Researcher: The target is a universal stress protein from Pseudomonadota.

Target sequence: MYKAILLAVDLAHESSWKKAIPVALKMAMTFGAKLHVVTVVQDIRTAMVAQYFPDDYEEKITRKAAEGLTALVAREMPGVDVTEHVAVGQVYREVVRVAEDNGCDLIVMASHRPELADILIGPNADHVARHTSASVLIVRE

Starting minibinder sequence: RSLAEDIEIMLEFVDWMQENAHKFSKDAQKKIAKHKKIFEKYLKQARAAKTKKEEQKVWKKFQKAVIEFWNILIDEAEPMVMLEAGNYYLNAAQ

Modeller: The structures and the effects of each mutation are computed predictions, not measurements.

Researcher: With the starting design as the reference, Q63V would impair recognition of the target. True?

Modeller: True, recognition is predicted to suffer, so the reference stays. On binder helix 3, Q63 lies against target Q51 and Y52 and hydrogen-bonds to the Q51 backbone. A valine side chain cannot make that bond, which may explain the loss, but this design has no reliable pose to inspect.

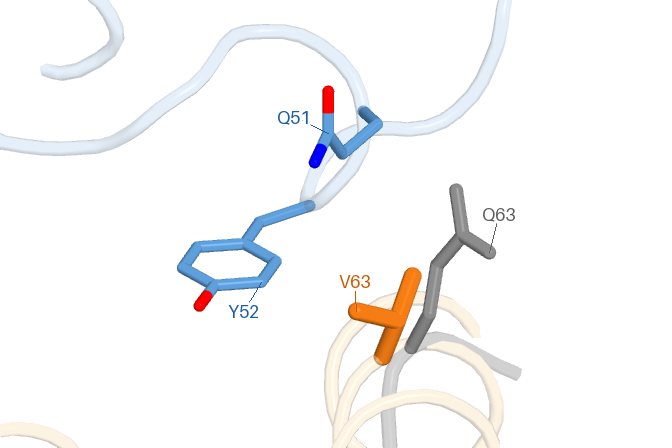
Q63V beside target Q51 and Y52, with the old side chain gray, the new one orange and target residues blue. Dashes in these pictures mark polar contacts in a single prediction; a bond that most other predictions lack is treated as absent in the text.

Researcher: Is binding to the target enhanced by the V66S variant?

Modeller: Yes, predicted binding is greatly enhanced, and this becomes the reference. Both side chains touch target Y52 from helix 3. Elsewhere, binder M82 gains target Y57 and binder Y89 gains V49 and F53, while some packing against target M48, Q51 and Y52 goes. The smaller serine may let the surrounding surfaces settle together better.

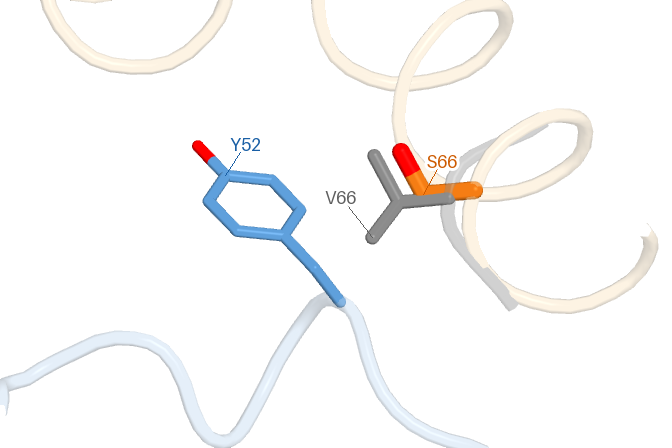
V66S beside target Y52.

Researcher: What is your verdict on I67K: a help, a hindrance, or neither for binding?

Modeller: Neither, really, in the prediction, so I67 stays. Lysine preserves this helix 3 position's packing against target F53 and P54, presumably through its hydrocarbon stem, and adds a salt bridge to target D55. Charges give up favorable contact with water when they pair, which may cancel the benefit.

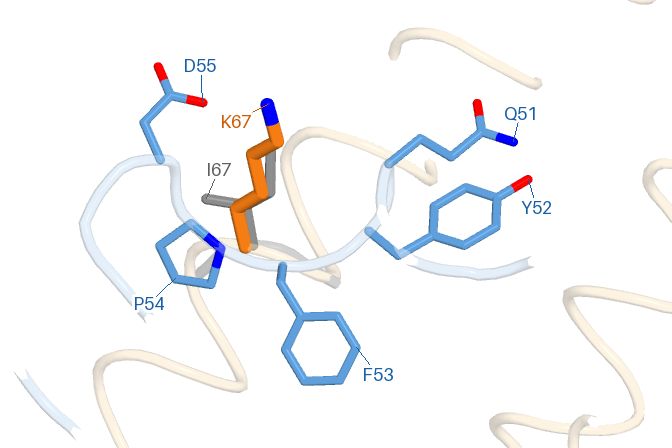
I67K with target F53, P54 and D55.

Researcher: How would binding shift if the binder took on W59L?

Modeller: It is not expected to shift, and the reference is unchanged. W59, on helix 3, rests against target Q51 and Y52 and hydrogen-bonds to Y52. Leucine keeps only the Y52 packing, while binder N71 gains a hydrogen bond to target K60. A smaller hydrophobic side chain appears sufficient here.

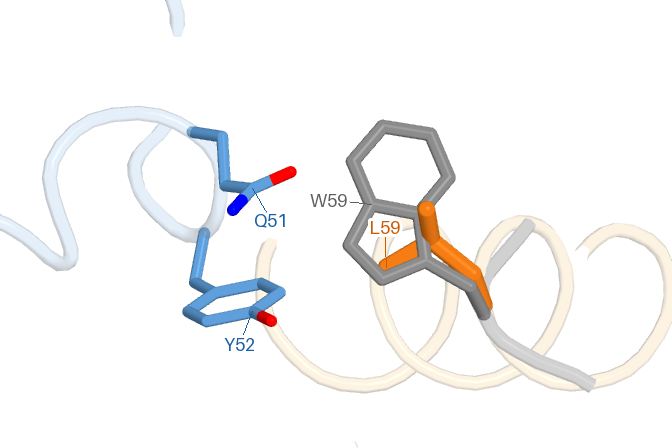
W59L beside target Q51 and Y52.

Researcher: Predict the consequence of E84D for target engagement.

Modeller: Weaker engagement is predicted, so E84 stays. On helix 4, glutamate only grazes target A12, whereas aspartate, carrying the same charge on a shorter side chain, packs against it. Binder W59 also gains a hydrogen bond to target Q51. These contacts do not explain the decline.

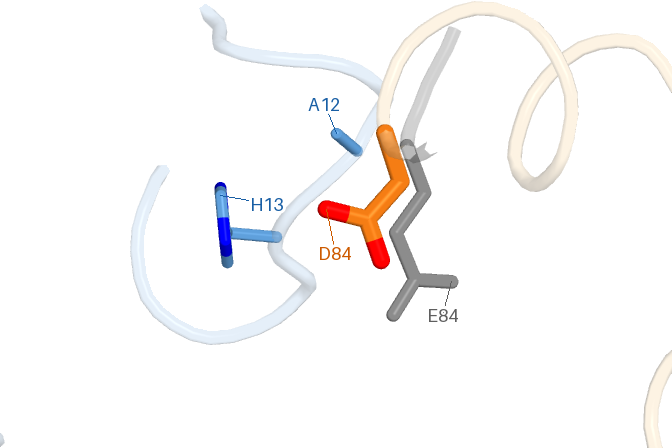
E84D with target A12 and H13.

Researcher: M80P would impair recognition of the target. True?

Modeller: Not true; predicted recognition improves, and M80P joins V66S in the reference. Methionine brushes target L11 and R75, and proline touches L11 and A12 just as lightly. Binder N71 gains a hydrogen bond to target K60. Proline restricts the backbone and often suits a helix's first turn, so it may help by steadying the start of helix 4.

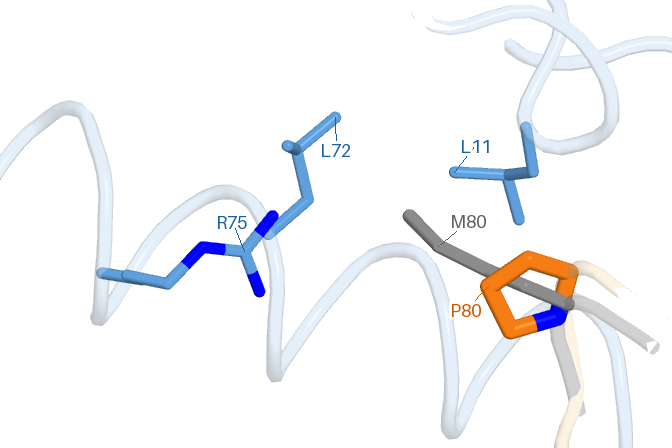
M80P with target L11, L72 and R75.

Researcher: Does the N71I variant enhance binding?

Modeller: No, modelled binding is diminished, and the mutation is dropped. N71, on helix 3, touches target P54 and hydrogen-bonds to K60. Isoleucine loses that bond and lies against target P54 and Y57. The binder also shifts, with its D6 leaving target Y52 and its W59 and Q63 meeting target V49, so the cost may extend beyond the mutated site.

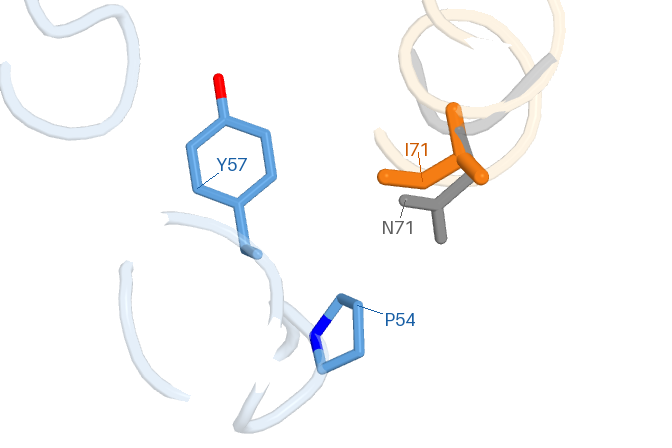
N71I with target P54 and Y57, the old binder laid onto the new pose.

Researcher: On the present reference, is I67K a help, a hindrance, or neither?

Modeller: Neither is predicted, and I67 again stays. Lysine keeps isoleucine's contacts with target F53 and P54 and pairs with D55, while binder N87 loses its hydrogen bond to target Q42. With or without M80P, the design with this salt bridge comes out no better.

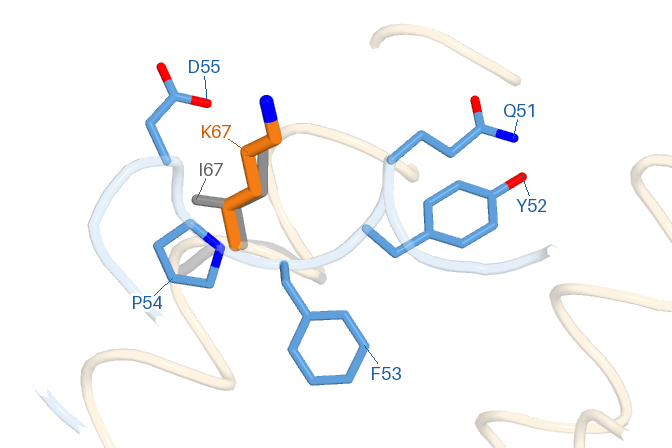
I67K beside target F53, P54 and D55.

Researcher: How would binding change with D6N?

Modeller: The prediction is no real change, so D6 remains. From helix 1, both aspartate and asparagine touch target Y52 and hydrogen-bond to it. They are similar in shape and both can accept a hydrogen bond, which suggests that the negative charge is dispensable.

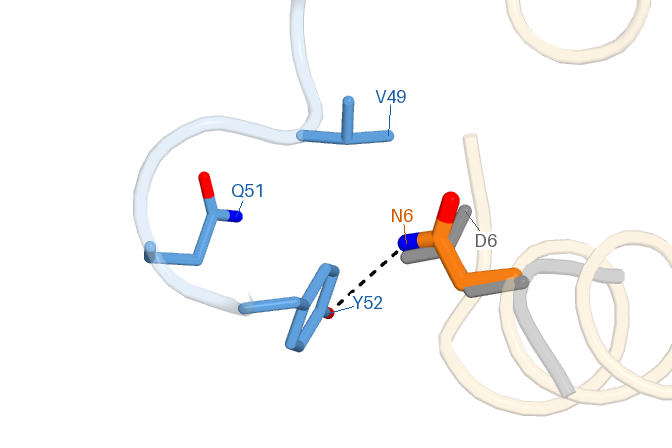
D6N with target V49, Q51 and Y52.

Researcher: What do you predict N71W does to target engagement?

Modeller: Much weaker engagement is expected, and the reference holds. Tryptophan keeps asparagine's contact with target P54 but loses the hydrogen bond to K60 and finds no new partner. Its large, rigid ring may be hard to accommodate, although the contacts alone do not account for so large a drop.

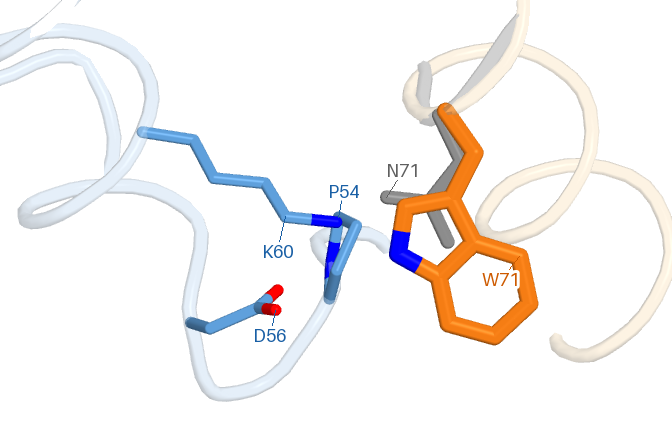
N71W with target P54, D56 and K60.

Researcher: N71Y would impair recognition of the target. True?

Modeller: Not true; computed recognition stays steady, and N71 is retained. Tyrosine also gives up the hydrogen bond to target K60, but it lies against P54, D56 and K60 and hydrogen-bonds to D56. That replacement bond, which isoleucine and tryptophan lack, may compensate. An aromatic ring is evidently not a problem in itself.

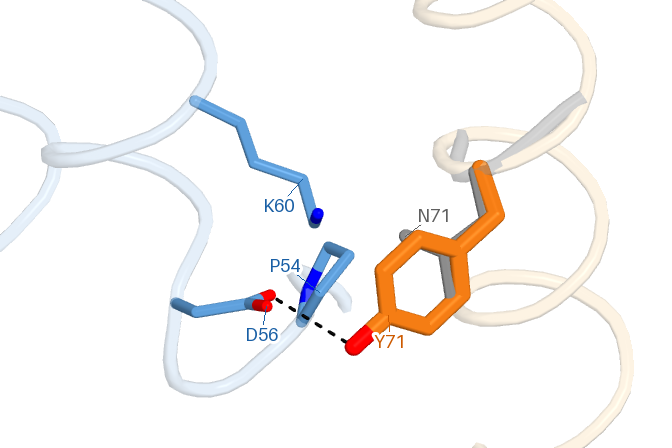
N71Y with target P54, D56 and K60.

Researcher: Is binding enhanced by G86M?

Modeller: No, predicted binding is essentially unaltered, so the mutation is not kept. G86, on helix 4, has no consistent contact with the target. Methionine reaches target V41, Q42, Y57 and I61. There seems to be room for a side chain, but filling it with a flexible, nonpolar one brings no net gain.

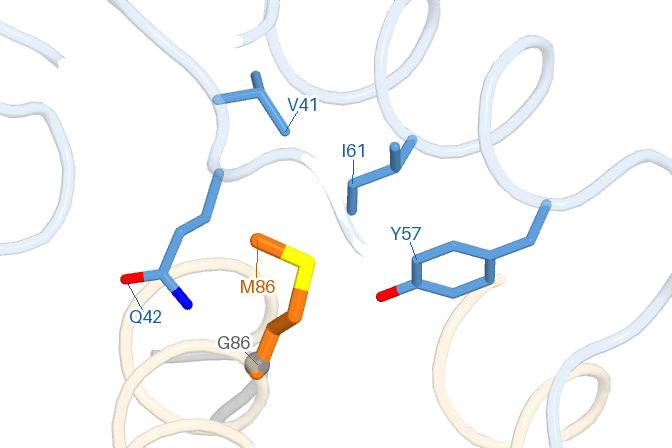
G86M among target V41, Q42, Y57 and I61.

Researcher: Your verdict on P79D: a help, a hindrance, or neither?

Modeller: A severe hindrance to predicted binding, so P79 stays. At the start of helix 4, proline sits against K64, E67 and G68 on a target helix. Aspartate removes the nonpolar ring and could put a negative charge near target E67. That explanation is tentative, because this design cannot be placed on the target with confidence.

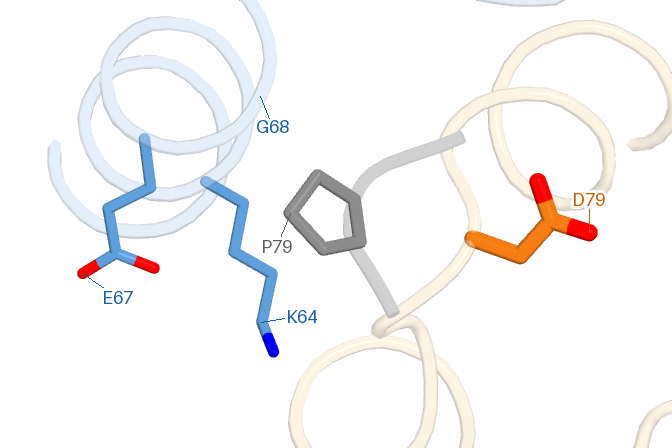
P79D with target K64, E67 and G68.

Researcher: How would binding shift if the binder took on S66E?

Modeller: It is predicted to weaken sharply, and S66 is kept. Serine touches target Y52, whereas glutamate meets M48 and V49 and hydrogen-bonds to the backbone of V49 and A50. The pose moves, and binder D6 and F62 also lose target Y52. The longer, charged side chain seems to disrupt the fit around that tyrosine, at a cost the new bonds do not repay.

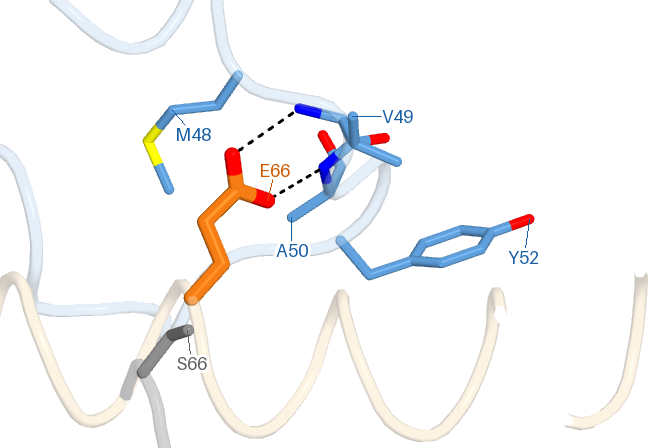
S66E with target M48, V49, A50 and Y52.

Researcher: Predict the consequence of N87H for target engagement.

Modeller: No change in engagement is expected, and the reference stands. N87, on helix 4, hydrogen-bonds to target Q42, while histidine only skims target H13 and Q42. Since the bond goes without an evident penalty, it probably contributes little.

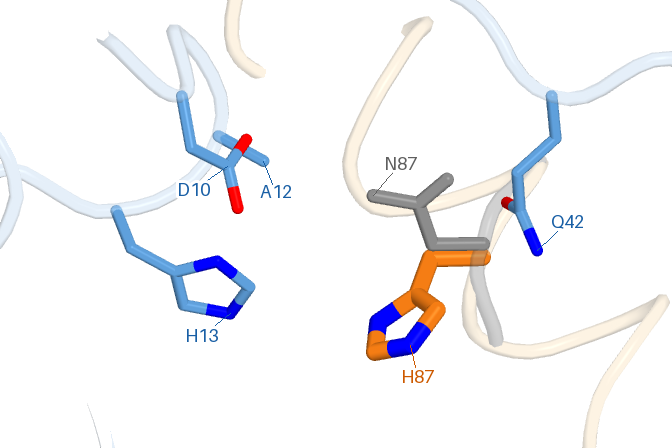
N87H with target D10, A12, H13 and Q42.

Researcher: R1I would impair recognition of the target. True?

Modeller: Not true; modelled recognition holds steady, and R1 remains. In the loop at the binder's N terminus, arginine and isoleucine both rest against target M48. Either can offer a hydrocarbon surface to methionine, so the positive charge appears unnecessary for this contact.

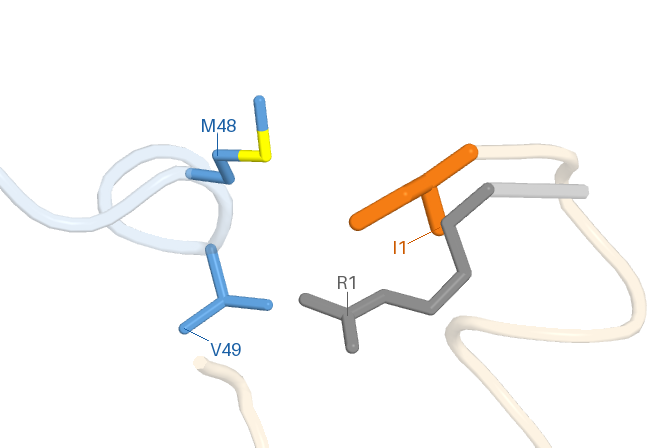
R1I beside target M48 and V49.

Researcher: Is binding to the target enhanced by the G86H variant?

Modeller: Yes, it is predicted to be enhanced, and this design becomes the reference. Where glycine has no lasting contact, histidine fits against target V41, Y57 and I61 and hydrogen-bonds to Y57 and the Q42 backbone. Nearby, binder W70 gains target Y57, and binder I74 trades Y57 for I61. Methionine occupies much the same site without benefit, so histidine's hydrogen bonds or its flat ring probably make the difference.

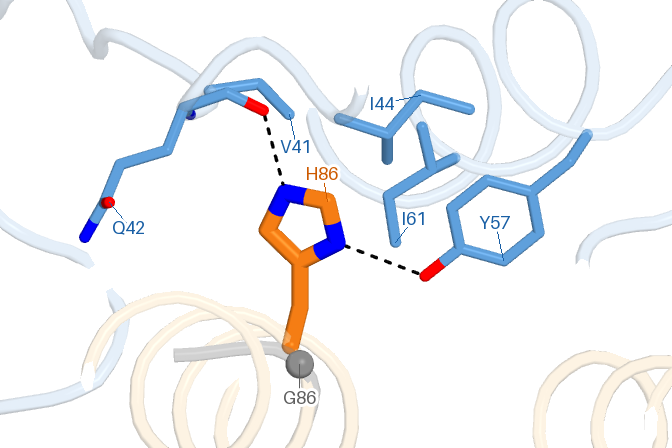
G86H among target V41, Q42, I44, Y57 and I61.

Researcher: Would N71M be a help, a hindrance, or neither for binding?

Modeller: Neither, by the prediction, so it is not carried forward. In this reference, N71 touches target P54 without bonding to K60. Methionine lies against both, while binder L83 loses target L11. With no hydrogen bond to forfeit here, a flexible side chain may be an easy substitute.

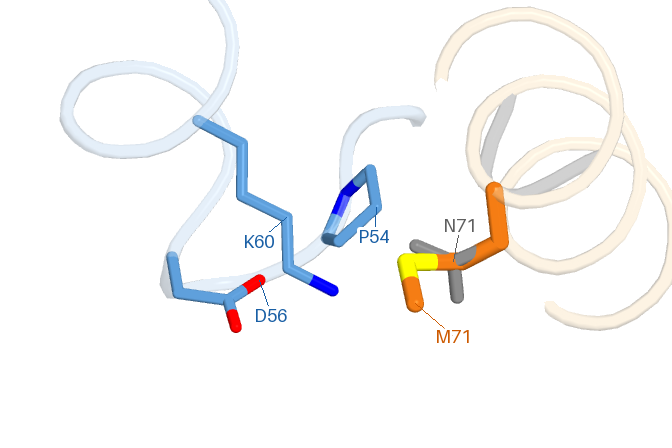
N71M with target P54, D56 and K60.

Researcher: Which design ranks best overall?

Modeller: The one combining V66S, M80P and G86H. Its predicted binding is far better than the starting design's, and its interface is modelled with confidence.

Final sequence: RSLAEDIEIMLEFVDWMQENAHKFSKDAQKKIAKHKKIFEKYLKQARAAKTKKEEQKVWKKFQKASIEFWNILIDEAEPPVMLEAHNYYLNAAQ

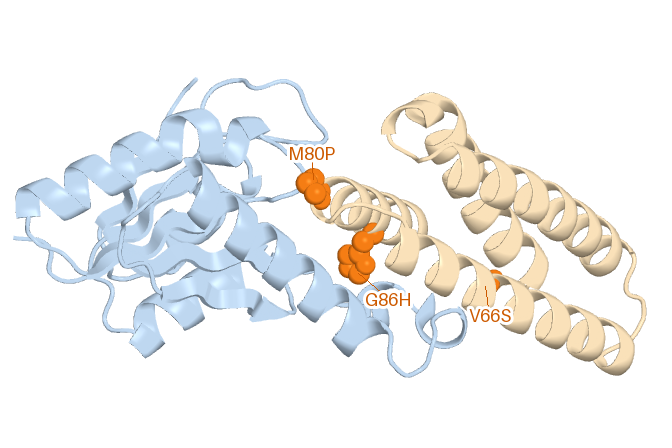
The whole final complex, with the target pale blue, the binder pale orange and the side chains that differ from the start as orange spheres.

Researcher: What does this target want from a binder?

Modeller: The predictions favor a close fit around target Y52, supplied by binder D6, W59, F62, Q63 and S66. Small serine does best of the residues tried at 66, and glutamine is preferred to valine at 63, while 6 tolerates asparagine and 59 leucine. Further along helix 3, binder I67 and W70 give target F53 and P54 a nonpolar surface.

On helix 4, they favor prolines at 79 and 80, glutamate over aspartate at 84, and a histidine at 86 that both packs and hydrogen-bonds among target V41, Q42, Y57 and I61. Binder M82, L83, Y89 and L90 extend the packing, although no mutation tests them.

They argue against aspartate at 79, glutamate at 66, and isoleucine or tryptophan at 71, where tyrosine and methionine each match asparagine in the design tested. Extra contacts alone are not enough: neither a lysine salt bridge at 67 nor methionine packing at 86 improves predicted binding.